# Designing a nanobody against PilT

The target was the twitching motility protein PilT from Lactobacillales, possibly a single domain of it.

Target sequence: MYLLDTNIYIAFYERYYPQRNFPTFWEKLVQTFQQEVVVPRVVMEETKNSAWLNTYMTETCGLNPIDHRKYWIQWAEVLNNVRNNPVYTSEALDSQNGWSKETVADAWLLAIAKEEKYILVTEETKNVNLYKGGPVRSAKIPDVAKDIGVECIDRLEFFKRIELSI

Starting nanobody, numbered sequentially rather than by an antibody scheme: QVQLVESGGGLVQAGGSLRLSCAASGSTSNIYLMGWYRQAPGKQRELVAVIILEVTTFYADSVEGRSTISSDNAKNTVYLQLSSLKPEDTAVYYCNAHSVNRREPDTTLDYWGQGTQVTVSS

Backbone model:
């Protein structure tokens, strides 16, 4: 089972595969989304600004988002891992887009992927200078995924694994 | 090691209010979540409320809207304010804390208080 971060959905829709130009891409993904992808409510809420994408997920695919709040213990563990790692400043958790905000999906995605052993899909890249300078103000999904043993792949590897061919 | 001491339980009439306190002592710096559970006779222990990193709160559906969990970090104390109490809220209420073992960070340690009885009469 795959767990896609919000930026994957938005990048598909807005950047790589606009629905008007790539209708077959979206048609072929219906079964993948129904059978192989899990969508947390926090991710669904972050996609609400795109009416077409929201309708595609909820009506065309018929997806019912999972309640990420059921993973509150695992979410707390992810946040505490970040808090106790001296590589991060407090802003990684406490800033406007910090991971301790309930509406920010990053720590929820890691918590769910860790607990359920799902594969996390993101276009975020590792901070190659992590541990080489002073503390950093933001955490990145791939860096924390490595720390807690979550498998993390990019969009191209995701397409290979689901055997997408158009 | 962490010790948790609950207080504030007692007998209260339906519709009343009660504030439970849980004071933590010992190695409290590694605690990342504290919460309240309850167990009525013949039932399994169930979550009531939890506070995570001293800020983020979650409540069981059965008490949402009539309970508030809060913390006083200077005193290492967590409070549960219960209002509009019902006879089904009668239970032993247990304080819980989770901490991480700094040498084995994949191993979480959880601690429980001895419990405080809450009895709601009709």
């Amino acid at each position: 089972m795959y767990l896609l971060d919000t930026n994957i959905y938005i990048a598909f829709y807005e950047r790589y595969y606009p629905q008007r130009n790539f209708p077959t891409f979206w048609e072929k993904l219906v079964q993948t989304f129904q059978q192989e992808v899990v969508v947390p409510r926090v991710v669904m809420e972050e996609t609400k600004n795109s009416a077409w994408l929201n309708t595609y997920m909820t009506e065309t695919c018929g997806l019912n988002p999972i309640d990420h709040r059921k993973y509150w213990i695992q979410w707390a563990e992810v946040l505490n891992n970040v808090r106790n790692n001296p590589v991060y400043t407090s802003e990684a958790l406490d800033s406007q887009n910090g991971w301790s905000k309930e509406t920010v999906a990053d720590a929820w995605l890691l918590a769910i992927a860790k607990e359920e052993k799902y594969i996390l899909v993101t276009e975020e890249t590792k901070n190659v200078n992590l541990y080489k300078g002073g503390p950093v103000r933001s955490a990145k999904i791939p860096d924390v995924a490595k720390d807690i043993g979550v498998e993390c792949i990019d969009r191209l590897e995701f397409f290979k694994r689901i055997e997408l061919s158009i | 090691q962490v010790q948790l001491v609950e207080s504030g339980g007692g007998l209260v009439q339906a519709g009343g209010s009660l504030r439970l306190s849980c004071a933590a002592s010992g190695s409290t710096s590694n605690i990342y979540l504290m919460g309240w559970y309850r167990q009525a006779p013949g039932k399994q222990r169930e979550l009531v409320a939890v506070i995570i990193l001293e800020v983020t709160t979650f409540y069981a559906d059965s008490v949402e809207g009539r309970s508030t969990i809060s913390s006083d970090n200077a005193k290492n104390t967590v409070y549960l304010q219960l209002s509009s109490l019902k006879p089904e809220d009668t239970a032993v209420y247990y304080c819980n804390a989770h901490s991480v073992n700094r040498r084995e960070p994949d191993t979480t340690l959880d601690y429980w208080g001895q419990g405080t009885q809450v009895t709601v009469s009709s």

All structures and binding changes described here were predicted by computer, and none was measured in the laboratory.

## CDR1 and CDR2 on the helical face

Candidate 1 combined Y32R in CDR1 with T56Y in CDR2. The binder's Tyr32 had rested against the target's Ala76, Glu77 and Asn80, and its Thr56 against Trp75. This candidate was predicted to engage the target more tightly than the starting design, and it became the running best.

The nanobody shifted, bringing Arg32 and Ile52 against the target's Ile73, while Ile52 left Trp75. Tyr56 lay across the target's Ala76, Leu79, Asn80 and Arg83 and hydrogen-bonded to the backbone and side chain of Asn80. A broad ring with a polar tip plausibly suited this mixed surface, although either substitution could have contributed.

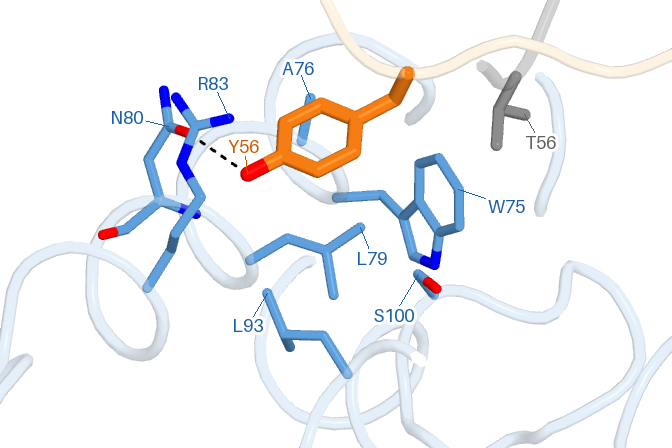
T56Y, with the old side chain in gray, the new one in orange and target residues, including Trp75, Leu79, Asn80 and Arg83, in blue. Only one of the repeated predictions is pictured each time, with dashes for its possible hydrogen bonds; some don't hold up in repeat predictions, and the text doesn't count them.

## The CDR3 edge

Candidate 2 carried H98K and P105F. His98 had only grazed the target's Ile73, and Pro105 had made no lasting contact. This binder was expected to bind less avidly than the running best and was set aside. Lys98 also just brushed Ile73 and Phe105 found no steady partner, so the contacts did not explain the loss.

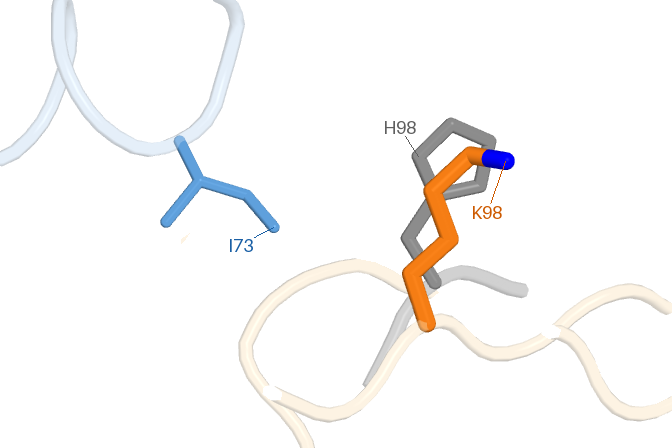
H98K beside the target's Ile73.

Candidate 3 paired P105F with D106S, replacing an aspartate that lay near the like-charged Glu115 of the target. The pair seemed to leave predicted affinity about intact and was not kept. Both new residues merely skimmed Glu115, and removing the possible repulsion brought no evident benefit. The tolerance of Phe105 here hinted that Lys98 had caused the previous loss.

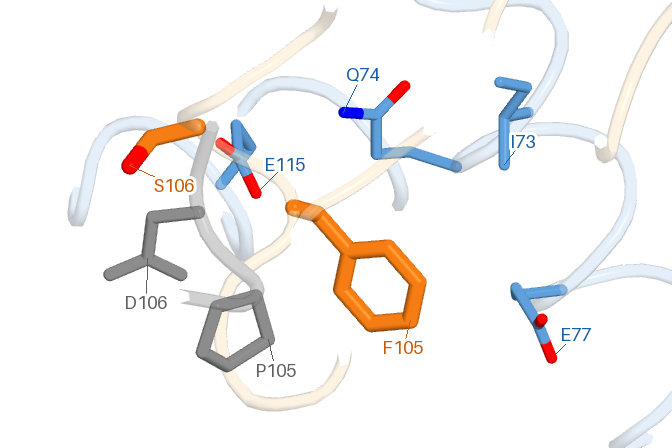
P105F and D106S with the target's Ile73, Gln74, Glu77 and Glu115, the old binder laid onto the new pose.

## The patch around Asn80 and Arg83

Candidate 4 combined Y56T with D106S, exchanging the tyrosine bonded to the target's Asn80 and the aspartate near Glu115. It amounted to a large downgrade in predicted binding and was discarded.

The nanobody moved, and Thr56 settled against the target's Trp75 and Ser100, while Ser106 had no steady contact. Arg32 and Ile52 lost the target's Ile73, and a new salt bridge from the binder's Glu54 to Arg83 did not compensate. Because D106S had been tolerated in candidate 3, the missing tyrosine was the likelier cause.

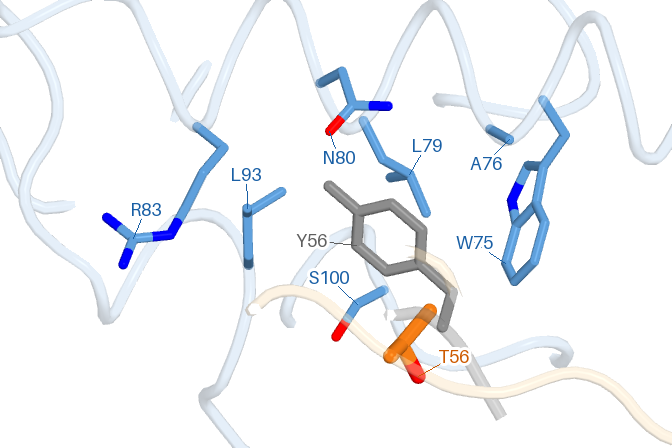
Y56T with the target's Trp75, Leu79, Asn80, Arg83 and Ser100.

Candidate 5 introduced V55Y and Y56H. Val55 had leaned on the target's Arg83, which Tyr56 also touched. Next to the running best, this variant was predicted to bind far worse, and it was dropped. No reliable binding arrangement emerged. Histidine may have been too short to reproduce the tyrosine's hydrogen bonds, or the new ring at 55 too bulky.

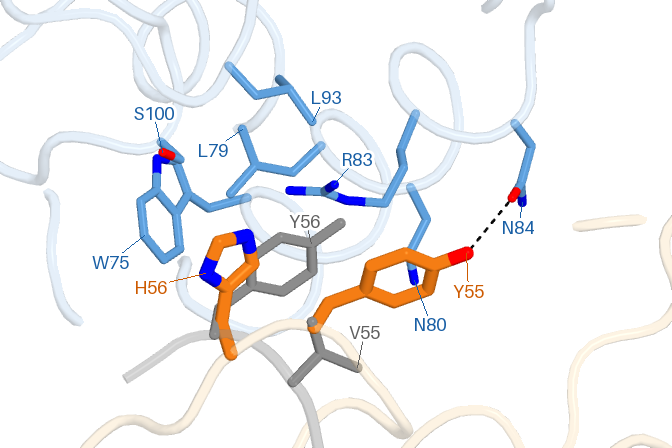
Y56H and V55Y with the target's Leu79, Asn80, Arg83 and Asn84.

Candidate 6 bore L53F and Y56F. Leu53 had lain against the target's Ala76 and Glu77, and Tyr56 against the patch around Asn80. The binder was modelled as engaging the target far less tightly than the running best and was rejected. Its position on the target was uncertain. Phenylalanine lacks tyrosine's hydroxyl, which suggested that the hydrogen bonds mattered, but crowding at 53 was also possible.

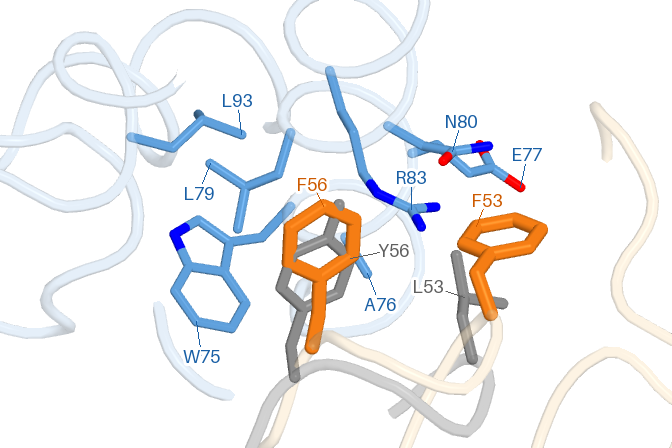
Y56F and L53F with the target's Ala76, Glu77, Leu79, Asn80 and Arg83.

Candidate 7 joined Y56D to F58W, altering both the partner of Asn80 and a phenylalanine that touched the target's Arg69, Trp72 and Glu102. It was expected to bind far less avidly than the running best, which stayed in place. The complex could not be modelled with confidence. A short, charged aspartate would cover Ala76 and Leu79 poorly, though the effect of Trp58 could not be separated.

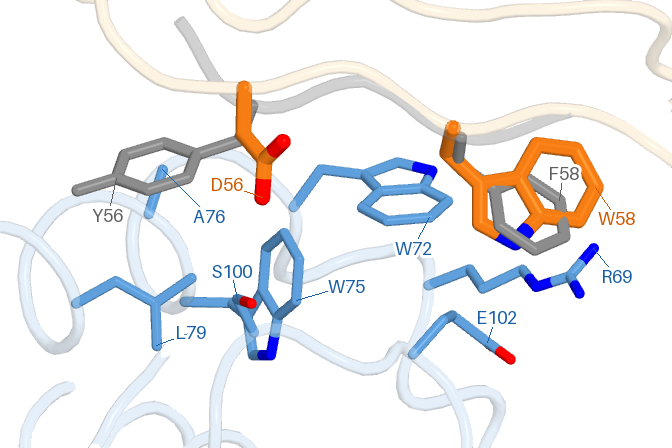
Y56D and F58W with the target's Arg69, Trp72, Ala76, Leu79 and Glu102, the variant laid onto the earlier design's pose.

## The surface around Trp72 and Ile73

Candidate 8 carried R32D and V100N. The binder's Arg32 had pressed against the target's Ile73, which its Val100 touched lightly. These substitutions seemed to diminish predicted affinity sharply and were not retained. There was no dependable model of the contacts. Arginine's long stem can cover a hydrophobic residue, so two short, polar side chains were probably poor neighbours for Ile73.

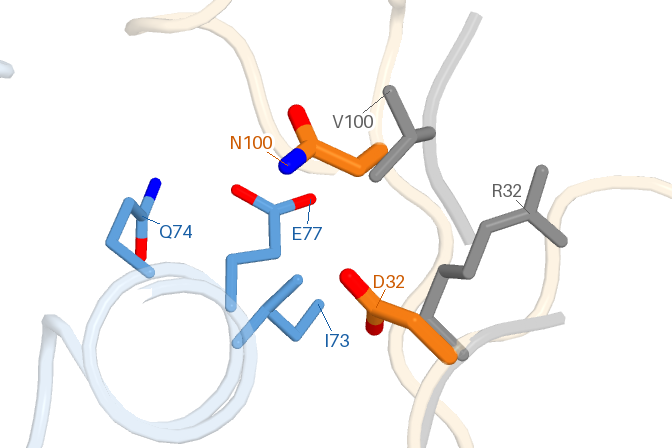
R32D and V100N with the target's Ile73, Gln74 and Glu77, the variant laid onto the earlier design's pose.

Candidate 9 made I52M and V55P in CDR2. Ile52 had fitted against the target's Trp72, Ile73 and Ala76, and Val55 against Arg83. The pair counted as a severe downgrade in computed binding and was abandoned. The binder found no convincing placement. Flexible methionine may have fitted less snugly than isoleucine, or proline may have distorted the loop carrying Tyr56.

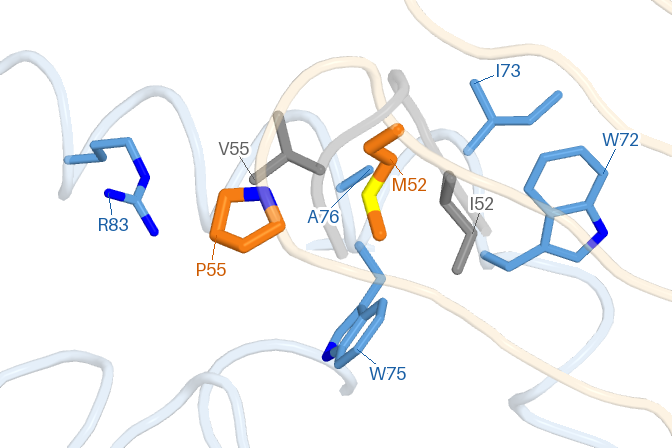
I52M and V55P with the target's Trp72, Ile73, Ala76 and Arg83.

Candidate 10 combined L33M with F58S. Both original residues had touched the target's Trp72, and Phe58 had also reached Arg69 and Glu102. Compared with the running best, the variant was predicted to bind far worse and went no further. Its docking was unresolved. Serine would leave bare much of the surface that the ring had covered, although Met33 may have shared responsibility.

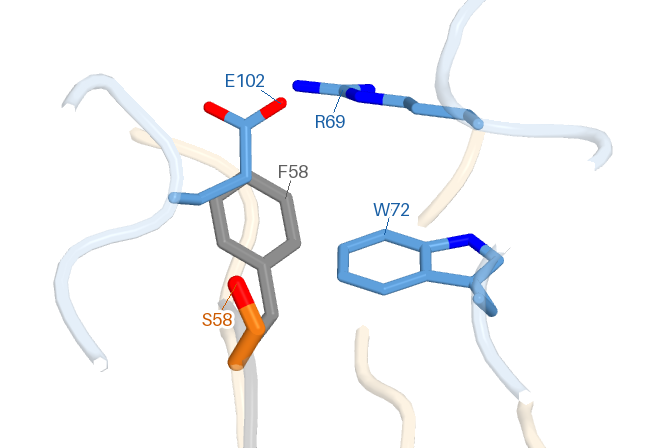
F58S with the target's Arg69, Trp72 and Glu102, the variant laid onto the earlier design's pose.

## CDR2 and the neighbouring loops

Candidate 11 paired Y56F with H98K, removing the hydroxyl near the target's Asn80 and the histidine that brushed Ile73. This binder was predicted to engage the target much less tightly than the running best and was discarded. Again no trustworthy complex emerged. The result fitted a role for the hydroxyl, but Lys98 was itself suspect after candidate 2.

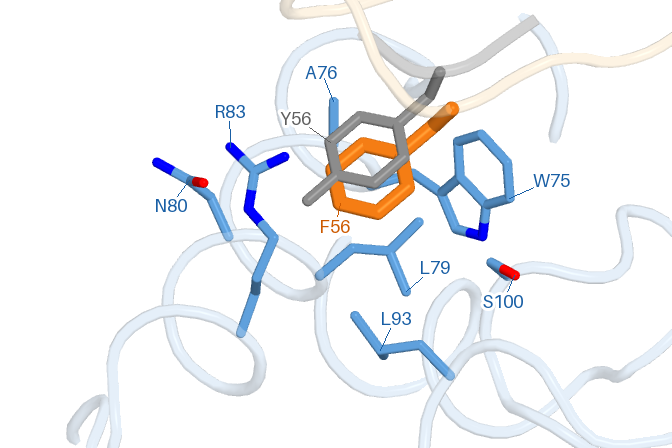
Y56F with the target's Ala76, Leu79, Asn80 and Arg83.

Candidate 12 brought together V55I and F58W. Val55 had contacted the target's Arg83, and Phe58 its Arg69, Trp72 and Glu102. The binder was expected to bind more avidly than the running best and took its place.

Ile55 only lightly touched Asn80 and Arg83, Trp58 kept the phenylalanine's partners, and Tyr56 now hydrogen-bonded to Arg83 as well. The larger indole may have covered its patch more fully, but neither substitution was tested alone. Its presence here made Asp56 the likelier problem in candidate 7.

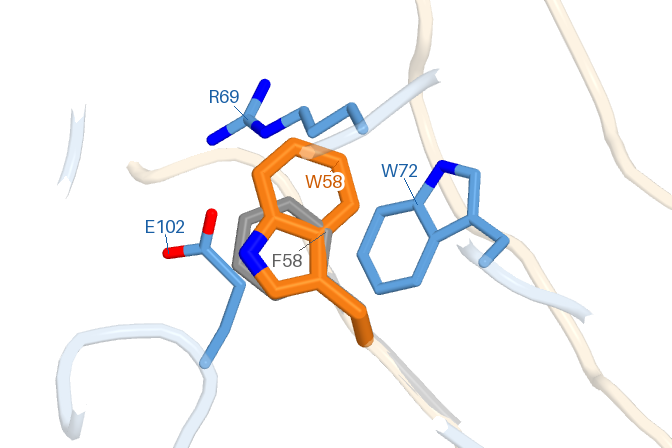
F58W with the target's Arg69, Trp72 and Glu102.

Candidate 13 added Y56T and P105F to this running best. Tyr56 had been bonded to the target's Asn80 and Arg83, while Pro105 had no stable partner. The substitutions appeared to diminish predicted affinity greatly and were rejected.

As in candidate 4, the nanobody shifted, Thr56 fell back onto the target's Trp75, and Arg32 and Ile52 left Ile73. Phe105 gained contacts with the target's Glu77, Val78 and Lys114, but these evidently could not replace the tyrosine's.

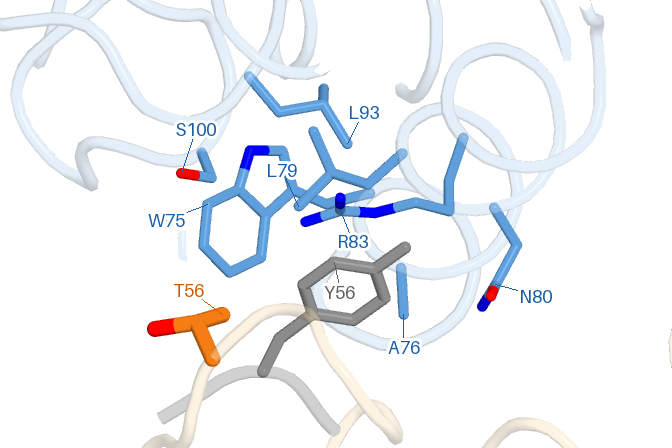
Y56T with the target's Trp75, Ala76, Leu79, Asn80 and Arg83.

Candidate 14 carried D106S and T107I in CDR3. Asp106 had sat near the target's Glu115, and Thr107 had lacked any consistent contact. The pair was roughly neutral for predicted binding, so the running best stood. Ser106 skimmed Glu115 and Ile107 found no partner, suggesting that this stretch contributed little.

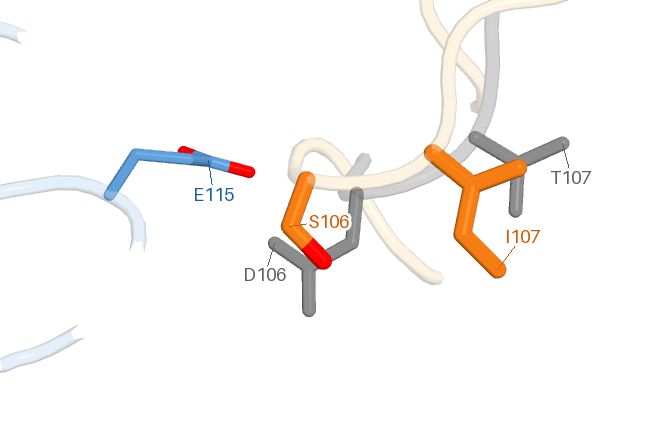
D106S and T107I with the target's Glu115.

Candidate 15 combined R32Y with D106S, restoring the starting tyrosine where Arg32 had met the target's Ile73 and replacing the aspartate near Glu115. Next to the running best, the variant was computed to bind far worse, and it was not kept.

Tyr32 returned to the target's Ala76, Glu77 and Asn80, with a hydrogen bond to Glu77, and Ser106 made no lasting contact. The nanobody shifted, and its Leu33 and Ile52 lost Ile73. Since D106S had appeared in two neutral candidates, Tyr32 probably favored a poorer placement even with Tyr56 present.

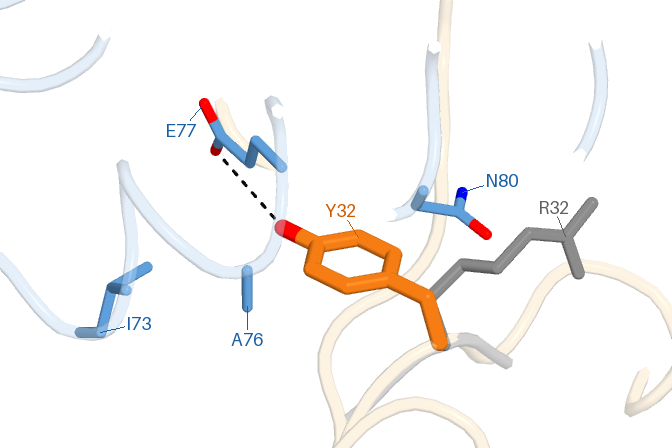
R32Y with the target's Ile73, Ala76, Glu77 and Asn80, the old binder laid onto the new pose.

## What the target wants from a binder

The best design overall was candidate 12, carrying Y32R, V55I, T56Y and F58W. Its interface was confidently modelled, and it was predicted to bind far better than the starting nanobody.

Final sequence: QVQLVESGGGLVQAGGSLRLSCAASGSTSNIRLMGWYRQAPGKQRELVAVIILEIYTWYADSVEGRSTISSDNAKNTVYLQLSSLKPEDTAVYYCNAHSVNRREPDTTLDYWGQGTQVTVSS

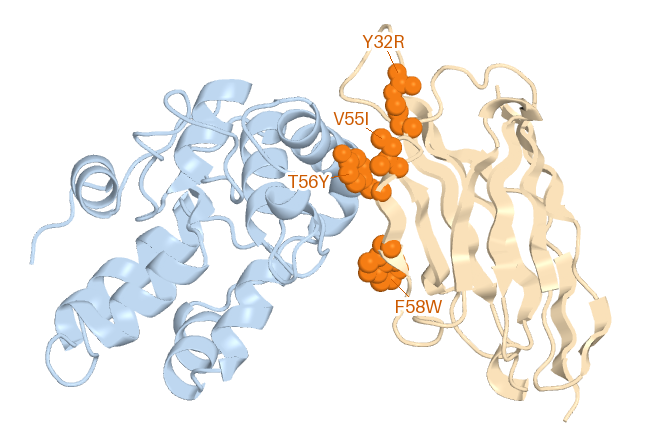
The whole final complex, with the target in pale blue, the binder in pale orange and side chains that differ from the start as orange spheres.

The predictions favored an interface carried by CDR2 with support from CDR1. Binder position 56 called for tyrosine, covering the target's Ala76 and Leu79 and hydrogen-bonding to Asn80 and Arg83. Arginine was preferred at 32, against Ile73, and the two residues seemed to sustain the same placement together. Position 58 suited a large aromatic ring against the target's Arg69, Trp72 and Glu102, with tryptophan favored in combination with Ile55. The binder's aliphatic Leu33, Val50, Ile52 and Leu53 completed the cover over the target's helix from Trp72 to Glu77.

The predictions argued against replacing Tyr56, even with phenylalanine, and against tyrosine or aspartate at 32. Serine at 58, proline or tyrosine at 55, phenylalanine at 53, methionine at 33 or 52, lysine at 98 and asparagine at 100 also warranted caution, though each was tested only alongside another substitution. Changes at CDR3 positions 105 to 107, including removal of the charge near the target's Glu115, offered no predicted gain.